Reading a nanobody's interface with ATP synthase subunit F

The target is subunit F of an ATP synthase from an unclassified Eubacteriales bacterium, possibly just one domain of that protein.

Target sequence: MKSYLLCQKEATLLCMRLAGISGSIVSTPEETINMIEKLMTQNDVGIIMISENLTIQNRQYIMEKKLSQNKKLFIQIPEPEGVIHKDYITQQIGNSIGLKL

The binder is a nanobody, and its starting sequence is: QVQLQESGGGLVQAGGSLRLSCAASGTTVRINFMGWYRQAPGKERELVASILIGGYTNYADSVKGRFTISRDNAKNTVYLQMNSLKPEDTAVYYCAVSKPRIDTPRWTPDYWGQGTQVTVSS

This is the structural model for those sequences.
């Protein structure tokens, strides 16, 4: 099970890549939707990480995707701070499936 | 290998309708991006409509409300229903397919059809 990051800032992308997480910069709501649609076809991707601003811009689309399937976990990340810690991701996975990690 | 064959083009009066078909072979329309592009004389090829893997559709502003993209997975075919046609819609219409590549946020067509001419008279 892999994670994939969609974000707006190169600093966020670089930090997450150093932590072993692949990702892409997306600039528009259309680009965000395009990438989510592609990631839905990637069986080895189980976690889609999306920066907070991108989630807000595509709220209804992302909510629909969350409700229409249970195989991929959507995790919202803060991007104004720029850095996502590995413990945050583990905590969000636990909260989403109802398990303490 | 992958072949896209457009049909349904022709000459039509303004206000009329046409339905374009794109029959695919060597690929599956259900699991790929499918798009309709057009190219008018002297202009660059432009995206008109697309249907994404999950069924999400997109349209150029110039055709919204008039054109509808759809697909029939059993026939491996994509359609473009064009209503309320205008002379400005005159172009060669191309079907395109793109595989889902995550190294870009854009859909970059991998294969194109030969095109079908649509001519809208005044």
């Amino acid at each position: 099970m892999k994670s994939y990051l969609l974000c707006q800032k190169e600093a966020t992308l670089l930090c997450m890549r150093l932590a072993g997480i692949s990702g892409s910069i997306v600039s528009t709501p259309e680009e965000t939707i395009n990438m989510i649609e592609k990631l839905m076809t990637q069986n080895d991707v189980g976690i889609i990480m999306i920066s907070e601003n991108l989630t807000i811009q595509n709220r209804q689309y992302i909510m629909e995707k969350k409700l229409s399937q249970n195989k991929k976990l959507f995790i919202q990340i803060p991007e104004p701070e720029g850095v996502i810690h590995k413990d945050y991701i583990t905590q969000q996975i636990g909260n989403s499936i109802g398990l303490k990690l | 290998q992958v072949q896209l064959q457009e049909s349904g083009g022709g000459l039509v009066q303004a206000g009329g309708s046409l339905r374009l078909s794109c029959a695919a072979s060597g690929t599956t329309v259900r699991i790929n991006f499918m798009g309709w592009y057009r190219q008018a004389p002297g202009k660059e090829r432009e995206l008109v409509a697309s249907i994404l893997i999950g069924g999400y559709t997109n349209y150029a502003d110039s055709v919204k409300g008039r054109f509808t993209i759809s697909r029939d997975n059993a026939k491996n075919t994509v359609y473009l229903q064009m209503n309320s046609l205008k002379p400005e819609d005159t172009a060669v219409y191309y079907c395109a397919v793109s595989k889902p590549r995550i190294d870009t946020p854009r859909w970059t067509p991998d294969y194109w059809g030969q095109g079908t001419q649509v001519t809208v008279s005044s």

The site centres on a target helix bearing Glu31, Ile33, Asn34, Met35, Glu37, Lys38, Leu39 and Thr41, with Tyr4, Gln42 and Tyr61 nearby. Numbering runs sequentially along each chain and follows no antibody scheme. All structures and binding effects here are computed, and none is measured. Each mutant is compared with the parent, the best design up to that point.

Does Arg106His + Trp107Phe, in the binder's CDR3 loop, reduce binding to the target?

Result: No, it is predicted to increase it, and this mutant becomes the parent. His106 packs against the target's Glu31 where arginine formed a salt bridge, and the backbone hydrogen bond to target Lys38 survives. Trp107 grazes target Asn34 and Lys38, whereas Phe107 grazes only Asn34. Binder Asn58 also gains contact with target Glu30. The salt bridge appears dispensable, but neither mutation can be credited alone.

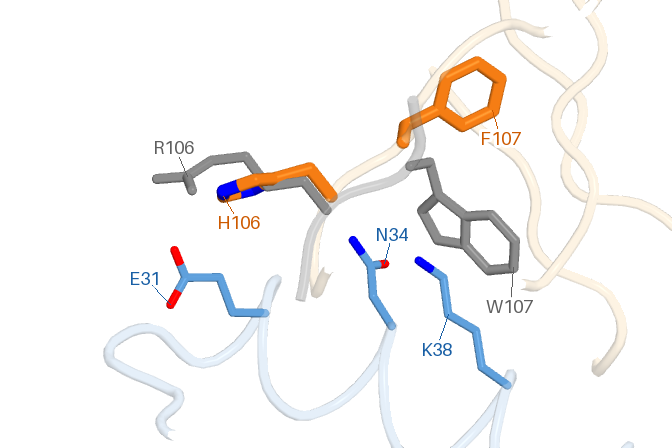
Arg106His + Trp107Phe, with old side chains in gray, new ones in orange, and target Glu31, Asn34 and Lys38 in blue. Dashes in these pictures mark polar contacts in a single prediction; the description keeps to bonds found in a majority of the models.

Would Asn58Tyr, in CDR2, disrupt binding to the target?

Result: No, predicted binding looks undisturbed, and the parent stays. Tyrosine rests against target Glu30 as asparagine does, so there seems to be room for a ring but little reward for one.

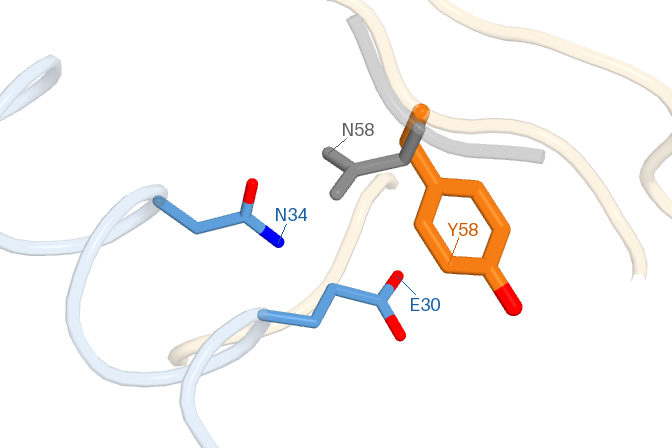
Asn58Tyr beside target Glu30 and Asn34.

How does binding shift, if at all, with Leu52Tyr + Arg101Ile, in CDR2 and CDR3?

Result: It shifts downward in the prediction, so the parent is kept. Leu52 packs against target Ile33, Asn34 and Glu37; tyrosine adds a hydrogen bond to Asn34 but leaves Ile33. Ile101 retains the backbone hydrogen bond to target Lys38, and binder Asp103 gains a salt bridge to that lysine. However, the binder's Phe33, Gly54 and Asn58 lose their respective contacts with target Asn34, Glu37 and Glu30. The new polar bonds may not repay the disturbed fit, though either mutation could be responsible.

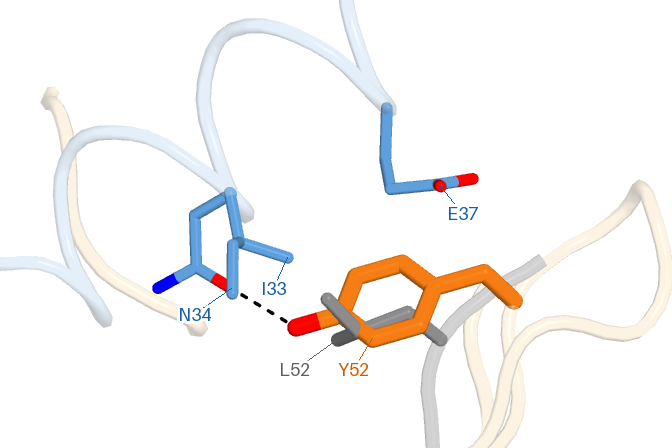
Leu52Tyr with target Ile33, Asn34 and Glu37.

Should we worry that Gly54Arg + Pro105Thr, in CDR2 and CDR3, might wreck binding?

Result: Yes, binding is predicted to worsen sharply, and the pair is dropped. In the parent, Gly54 hydrogen-bonds through its backbone to target Glu37, while Pro105 lies against target Glu31 and Met35 and makes a backbone hydrogen bond to Asn34. The mutant has no reliable modelled pose. Crowding at 54 or a looser loop at 105 could each explain this.

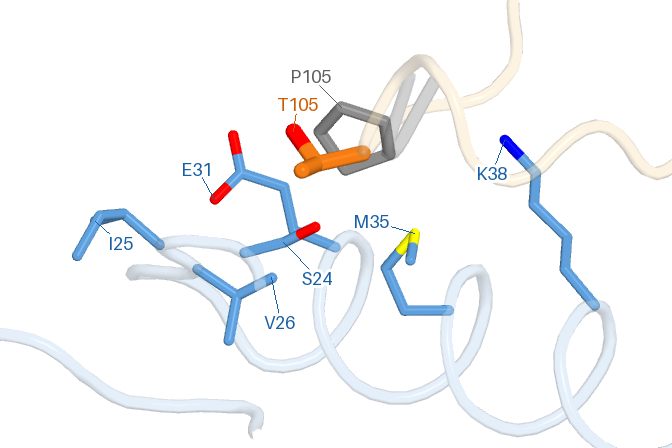
Pro105Thr among target Ser24, Ile25, Val26, Glu31, Met35 and Lys38.

Would Phe33Leu, in the binder's CDR1, be a gain or a loss for binding?

Result: A large predicted loss, leaving the parent in place. The phenylalanine ring spans target Asn34, Glu37 and Lys38, but leucine reaches only Lys38. New backbone hydrogen bonds, from binder Pro100 to target Gln42 and binder Ile102 to target Tyr4, do not compensate. A broad, flat side chain probably covers this helix face better.

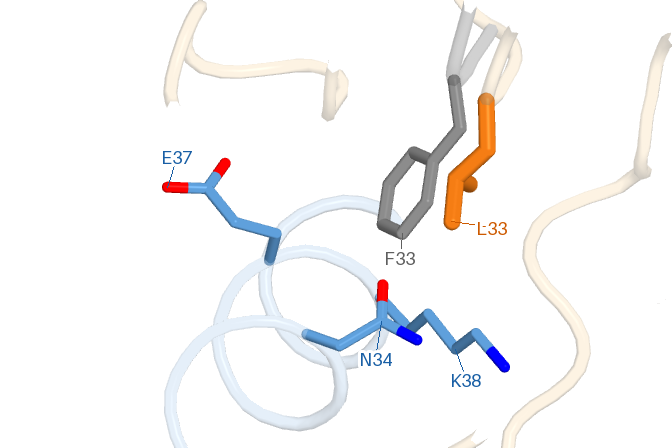
Phe33Leu facing target Asn34, Glu37 and Lys38.

Does the CDR2 mutant Leu52Ile gain or lose affinity compared with the parent?

Result: It loses a great deal of predicted affinity and is set aside. Isoleucine keeps leucine's contact with target Glu37 but misses Ile33 and Asn34, although binder Tyr56 picks up a hydrogen bond to target Glu64. The two side chains are isomers, which suggests that shape matters here: isoleucine branches closer to the backbone.

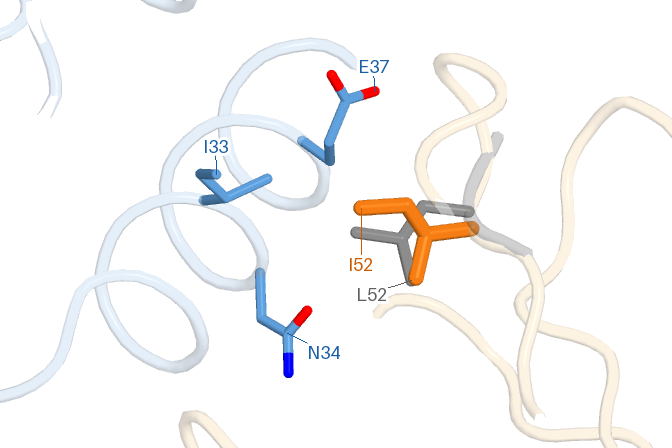
Leu52Ile next to target Ile33, Asn34 and Glu37.

Does Ile53Thr, in CDR2, reduce binding to the target?

Result: No, modelled binding increases, making this the new parent. Isoleucine only brushes target Glu37 and Thr41. Threonine packs against Thr41 and hydrogen-bonds to both the backbone and side chain of Glu37. Its small size and hydroxyl group likely suit this polar patch better than a purely hydrocarbon side chain.

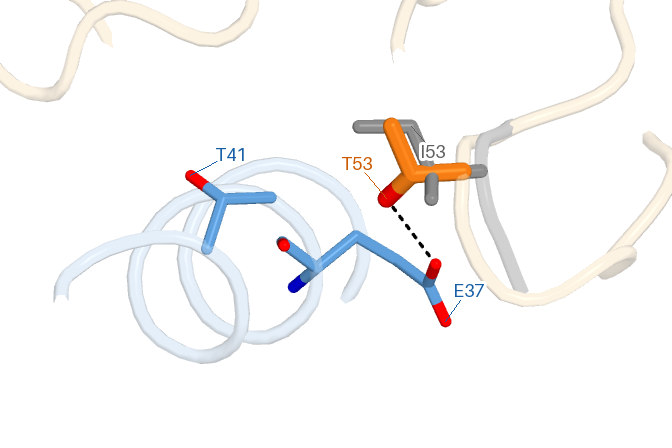
Ile53Thr with target Glu37 and Thr41.

Would Arg101Thr, in CDR3, disrupt binding to the target?

Result: Yes, predicted binding is severely disrupted, and the parent stands. Arg101 holds target Lys38 through a backbone hydrogen bond, which threonine could in principle also make, yet no dependable pose emerges. The contacts do not explain this; branching near the backbone may disfavor the loop's shape.

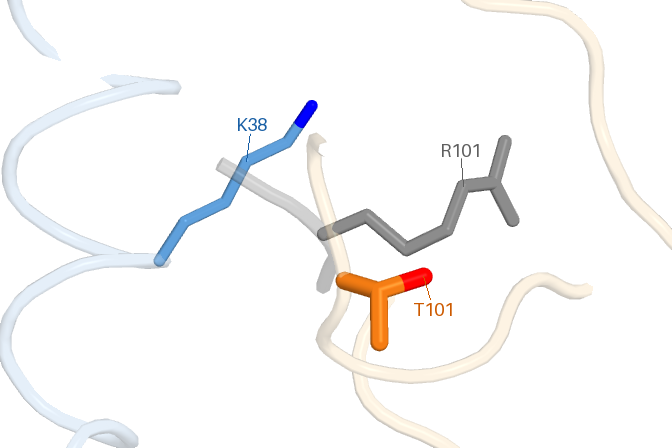
Arg101Thr overlaid on the parent's pose, near target Lys38.

How does binding shift, if at all, with Tyr56Trp in CDR2?

Result: It shifts steeply downward in the model, so tyrosine stays. Both rings pack against target Ile33 and Tyr61, leaving the loss unexplained by contacts. The bulkier indole may simply fit less well.

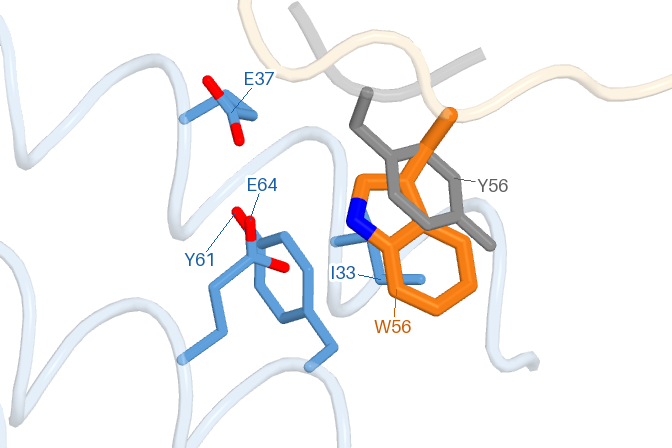
Tyr56Trp among target Ile33, Glu37, Tyr61 and Glu64.

Is there reason to fear that Pro100Arg, in CDR3, might wreck binding?

Result: Yes, binding is predicted to become much worse, and the mutation is discarded. Proline nestles against target Lys38 and Thr41, whereas the arginine mutant finds no convincing pose. Losing the ring that restrains the backbone may be to blame, perhaps worsened by a positive charge near the lysine.

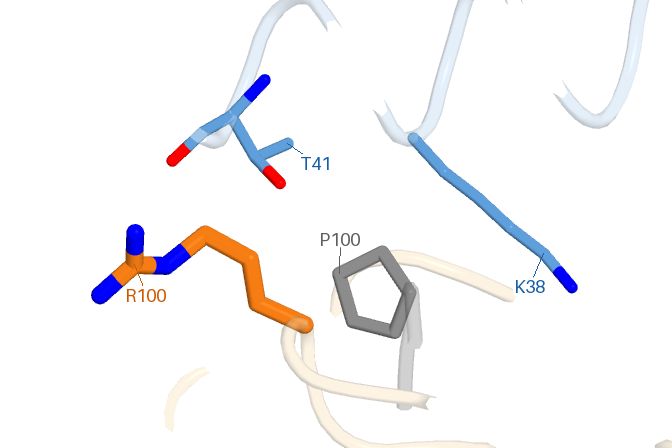
Pro100Arg superimposed on the parent's pose, with target Lys38 and Thr41.

Would Gly54Phe + Pro100Gly, in CDR2 and CDR3, be a gain or a loss?

Result: A heavy computed loss, so the parent remains. Without a trustworthy pose, neither the bond from position 54 to target Glu37 nor the packing of position 100 on target Lys38 and Thr41 can be confirmed. One mutation adds bulk and the other flexibility, and their effects cannot be separated.

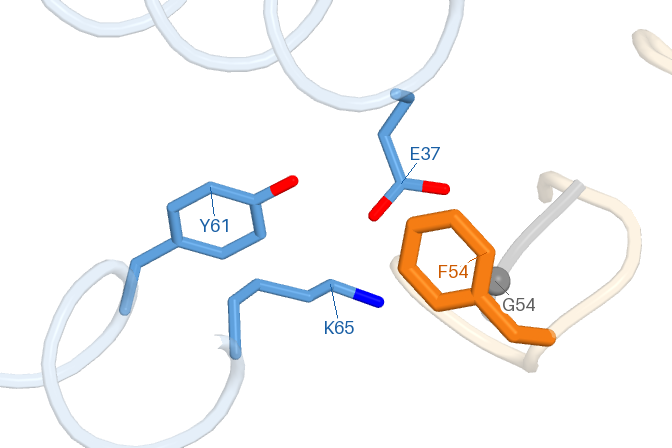
Gly54Phe placed on the parent's pose, with target Glu37, Tyr61 and Lys65.

Does Gly54Gln + Pro105Tyr, in the same two loops, gain or lose affinity?

Result: It loses much of its predicted affinity and is not kept. Again no firm pose forms. Glutamine may crowd target Glu37, or tyrosine may be too large for proline's place against target Glu31 and Met35. Neither position is changed alone, so the cause stays open.

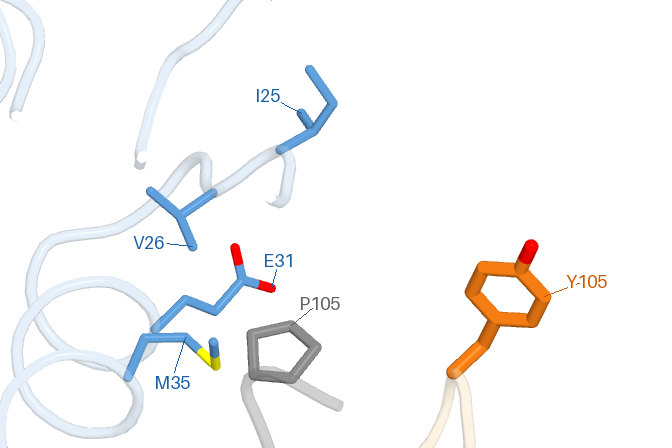
Pro105Tyr laid over the parent's pose, with target Ile25, Val26, Glu31 and Met35.

Does Pro100Thr, in CDR3, reduce binding to the target?

Result: Yes, it greatly reduces predicted binding, and proline is retained. Threonine is uncharged and close to proline in size, yet it yields no credible pose against target Lys38 and Thr41. That points toward a need for the ring itself.

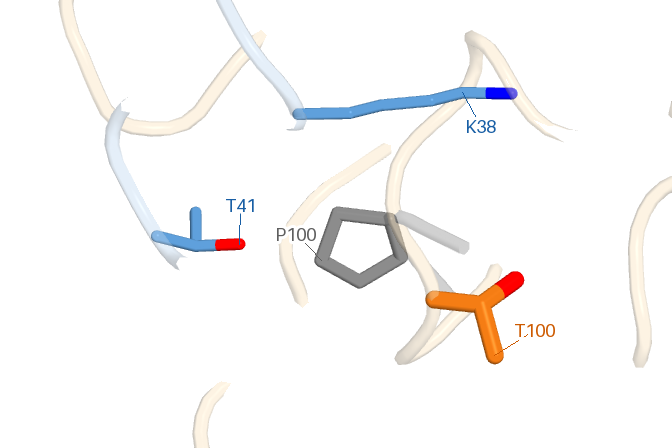
Pro100Thr set on the parent's pose, beside target Lys38 and Thr41.

Would Ile31Asp, in the binder's CDR1, disrupt binding to the target?

Result: No, it enhances predicted binding, and this mutant takes over as parent. Neither residue touches the target consistently, so contacts offer no explanation. An indirect effect on loop shape or overall charge is possible.

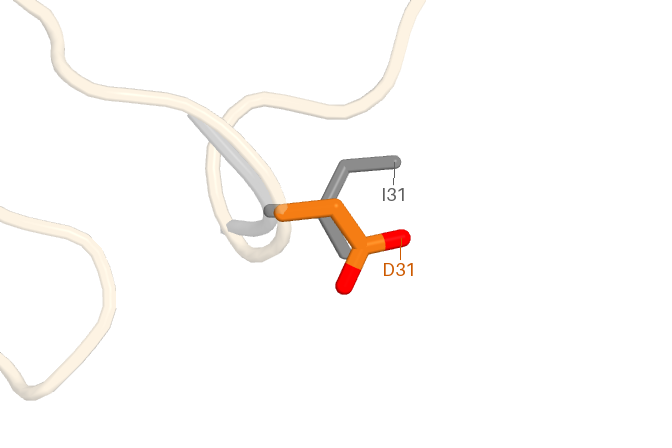
Ile31Asp, with no target residue near enough to draw.

How does binding shift, if at all, with Pro100Leu in CDR3?

Result: Predicted binding shifts far downward, and the parent is unchanged. Leucine still packs against target Lys38 and Thr41, but binder Ile102 loses its packing on target Lys38 and Leu39. Proline therefore seems to help position the residues that follow it.

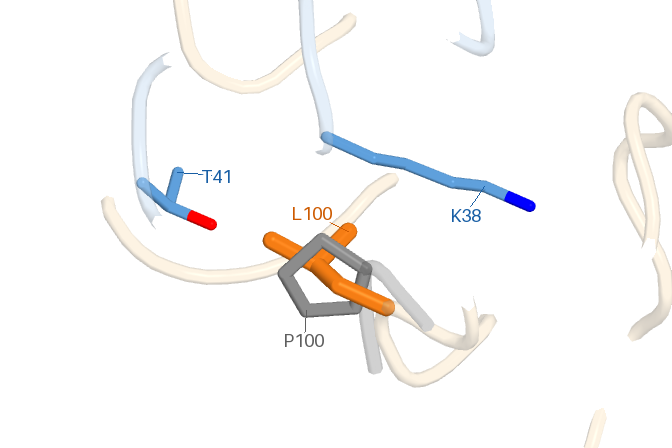
Pro100Leu against target Lys38 and Thr41.

Should we worry that Arg101Asp, in CDR3, might wreck binding?

Result: No, it seems to leave modelled binding alone, and the parent keeps its arginine. The backbone hydrogen bond to target Lys38 persists despite the reversed charge. Charge thus appears secondary, and since aspartate, like arginine, is unbranched at its first side-chain carbon, shape remains a plausible reason for the threonine outcome.

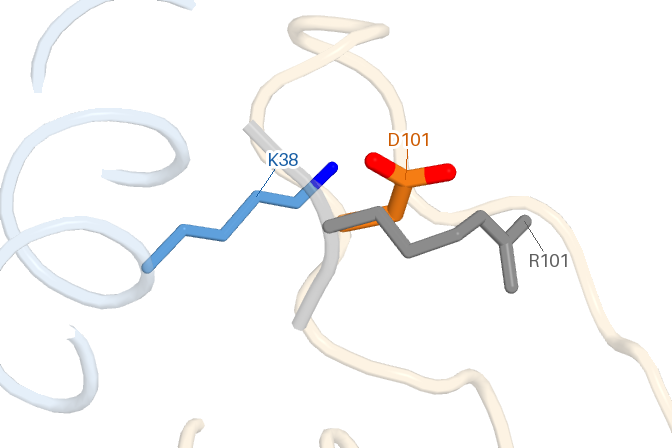
Arg101Asp near target Lys38.

Would Thr104Ser, in CDR3, be a gain or a loss?

Result: Neither one, by prediction, so threonine stays. Both residues bond to target Lys38 through the backbone, and threonine's extra methyl group apparently adds little.

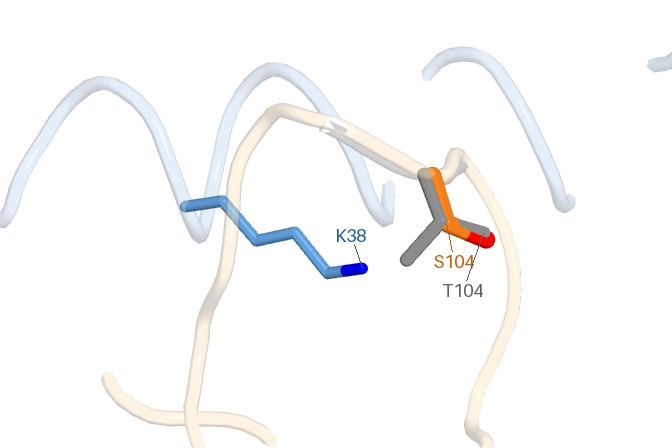
Thr104Ser near target Lys38.

The best design overall carries Ile31Asp + Ile53Thr + Arg106His + Trp107Phe. It is predicted to bind far better than the starting nanobody, with a confidently modelled interface.

Final sequence: QVQLQESGGGLVQAGGSLRLSCAASGTTVRDNFMGWYRQAPGKERELVASILTGGYTNYADSVKGRFTISRDNAKNTVYLQMNSLKPEDTAVYYCAVSKPRIDTPHFTPDYWGQGTQVTVSS

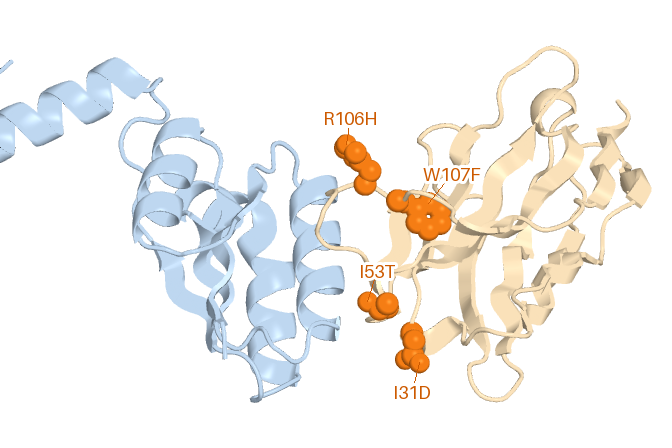
The final complex, with the target in pale blue, the binder in pale orange, and side chains that differ from the start as orange spheres.

The predictions favor a binder that fits the target helix closely. In CDR3, the backbones of residues 101, 104 and 106 hydrogen-bond to target Lys38, while Ile102 lies against target Tyr4, Met35, Lys38, Leu39 and Gln42. Position 100 calls for proline, position 101 accepts arginine or aspartate, and position 104 accepts threonine or serine. His106 with Phe107 is preferred as a pair.

In CDR1 and CDR2, the predictions favor the flat ring of Phe33, the shape of Leu52, the hydroxyl of Thr53 near target Glu37, and Tyr56 against target Ile33 and Tyr61. Asp31 helps without steady contact. Gly54 and Pro105 are safest left alone, although the evidence comes only from paired mutations. The changes to avoid are replacing Pro100, putting threonine at 101, and assuming that a similar side chain will serve at 33, 52 or 56.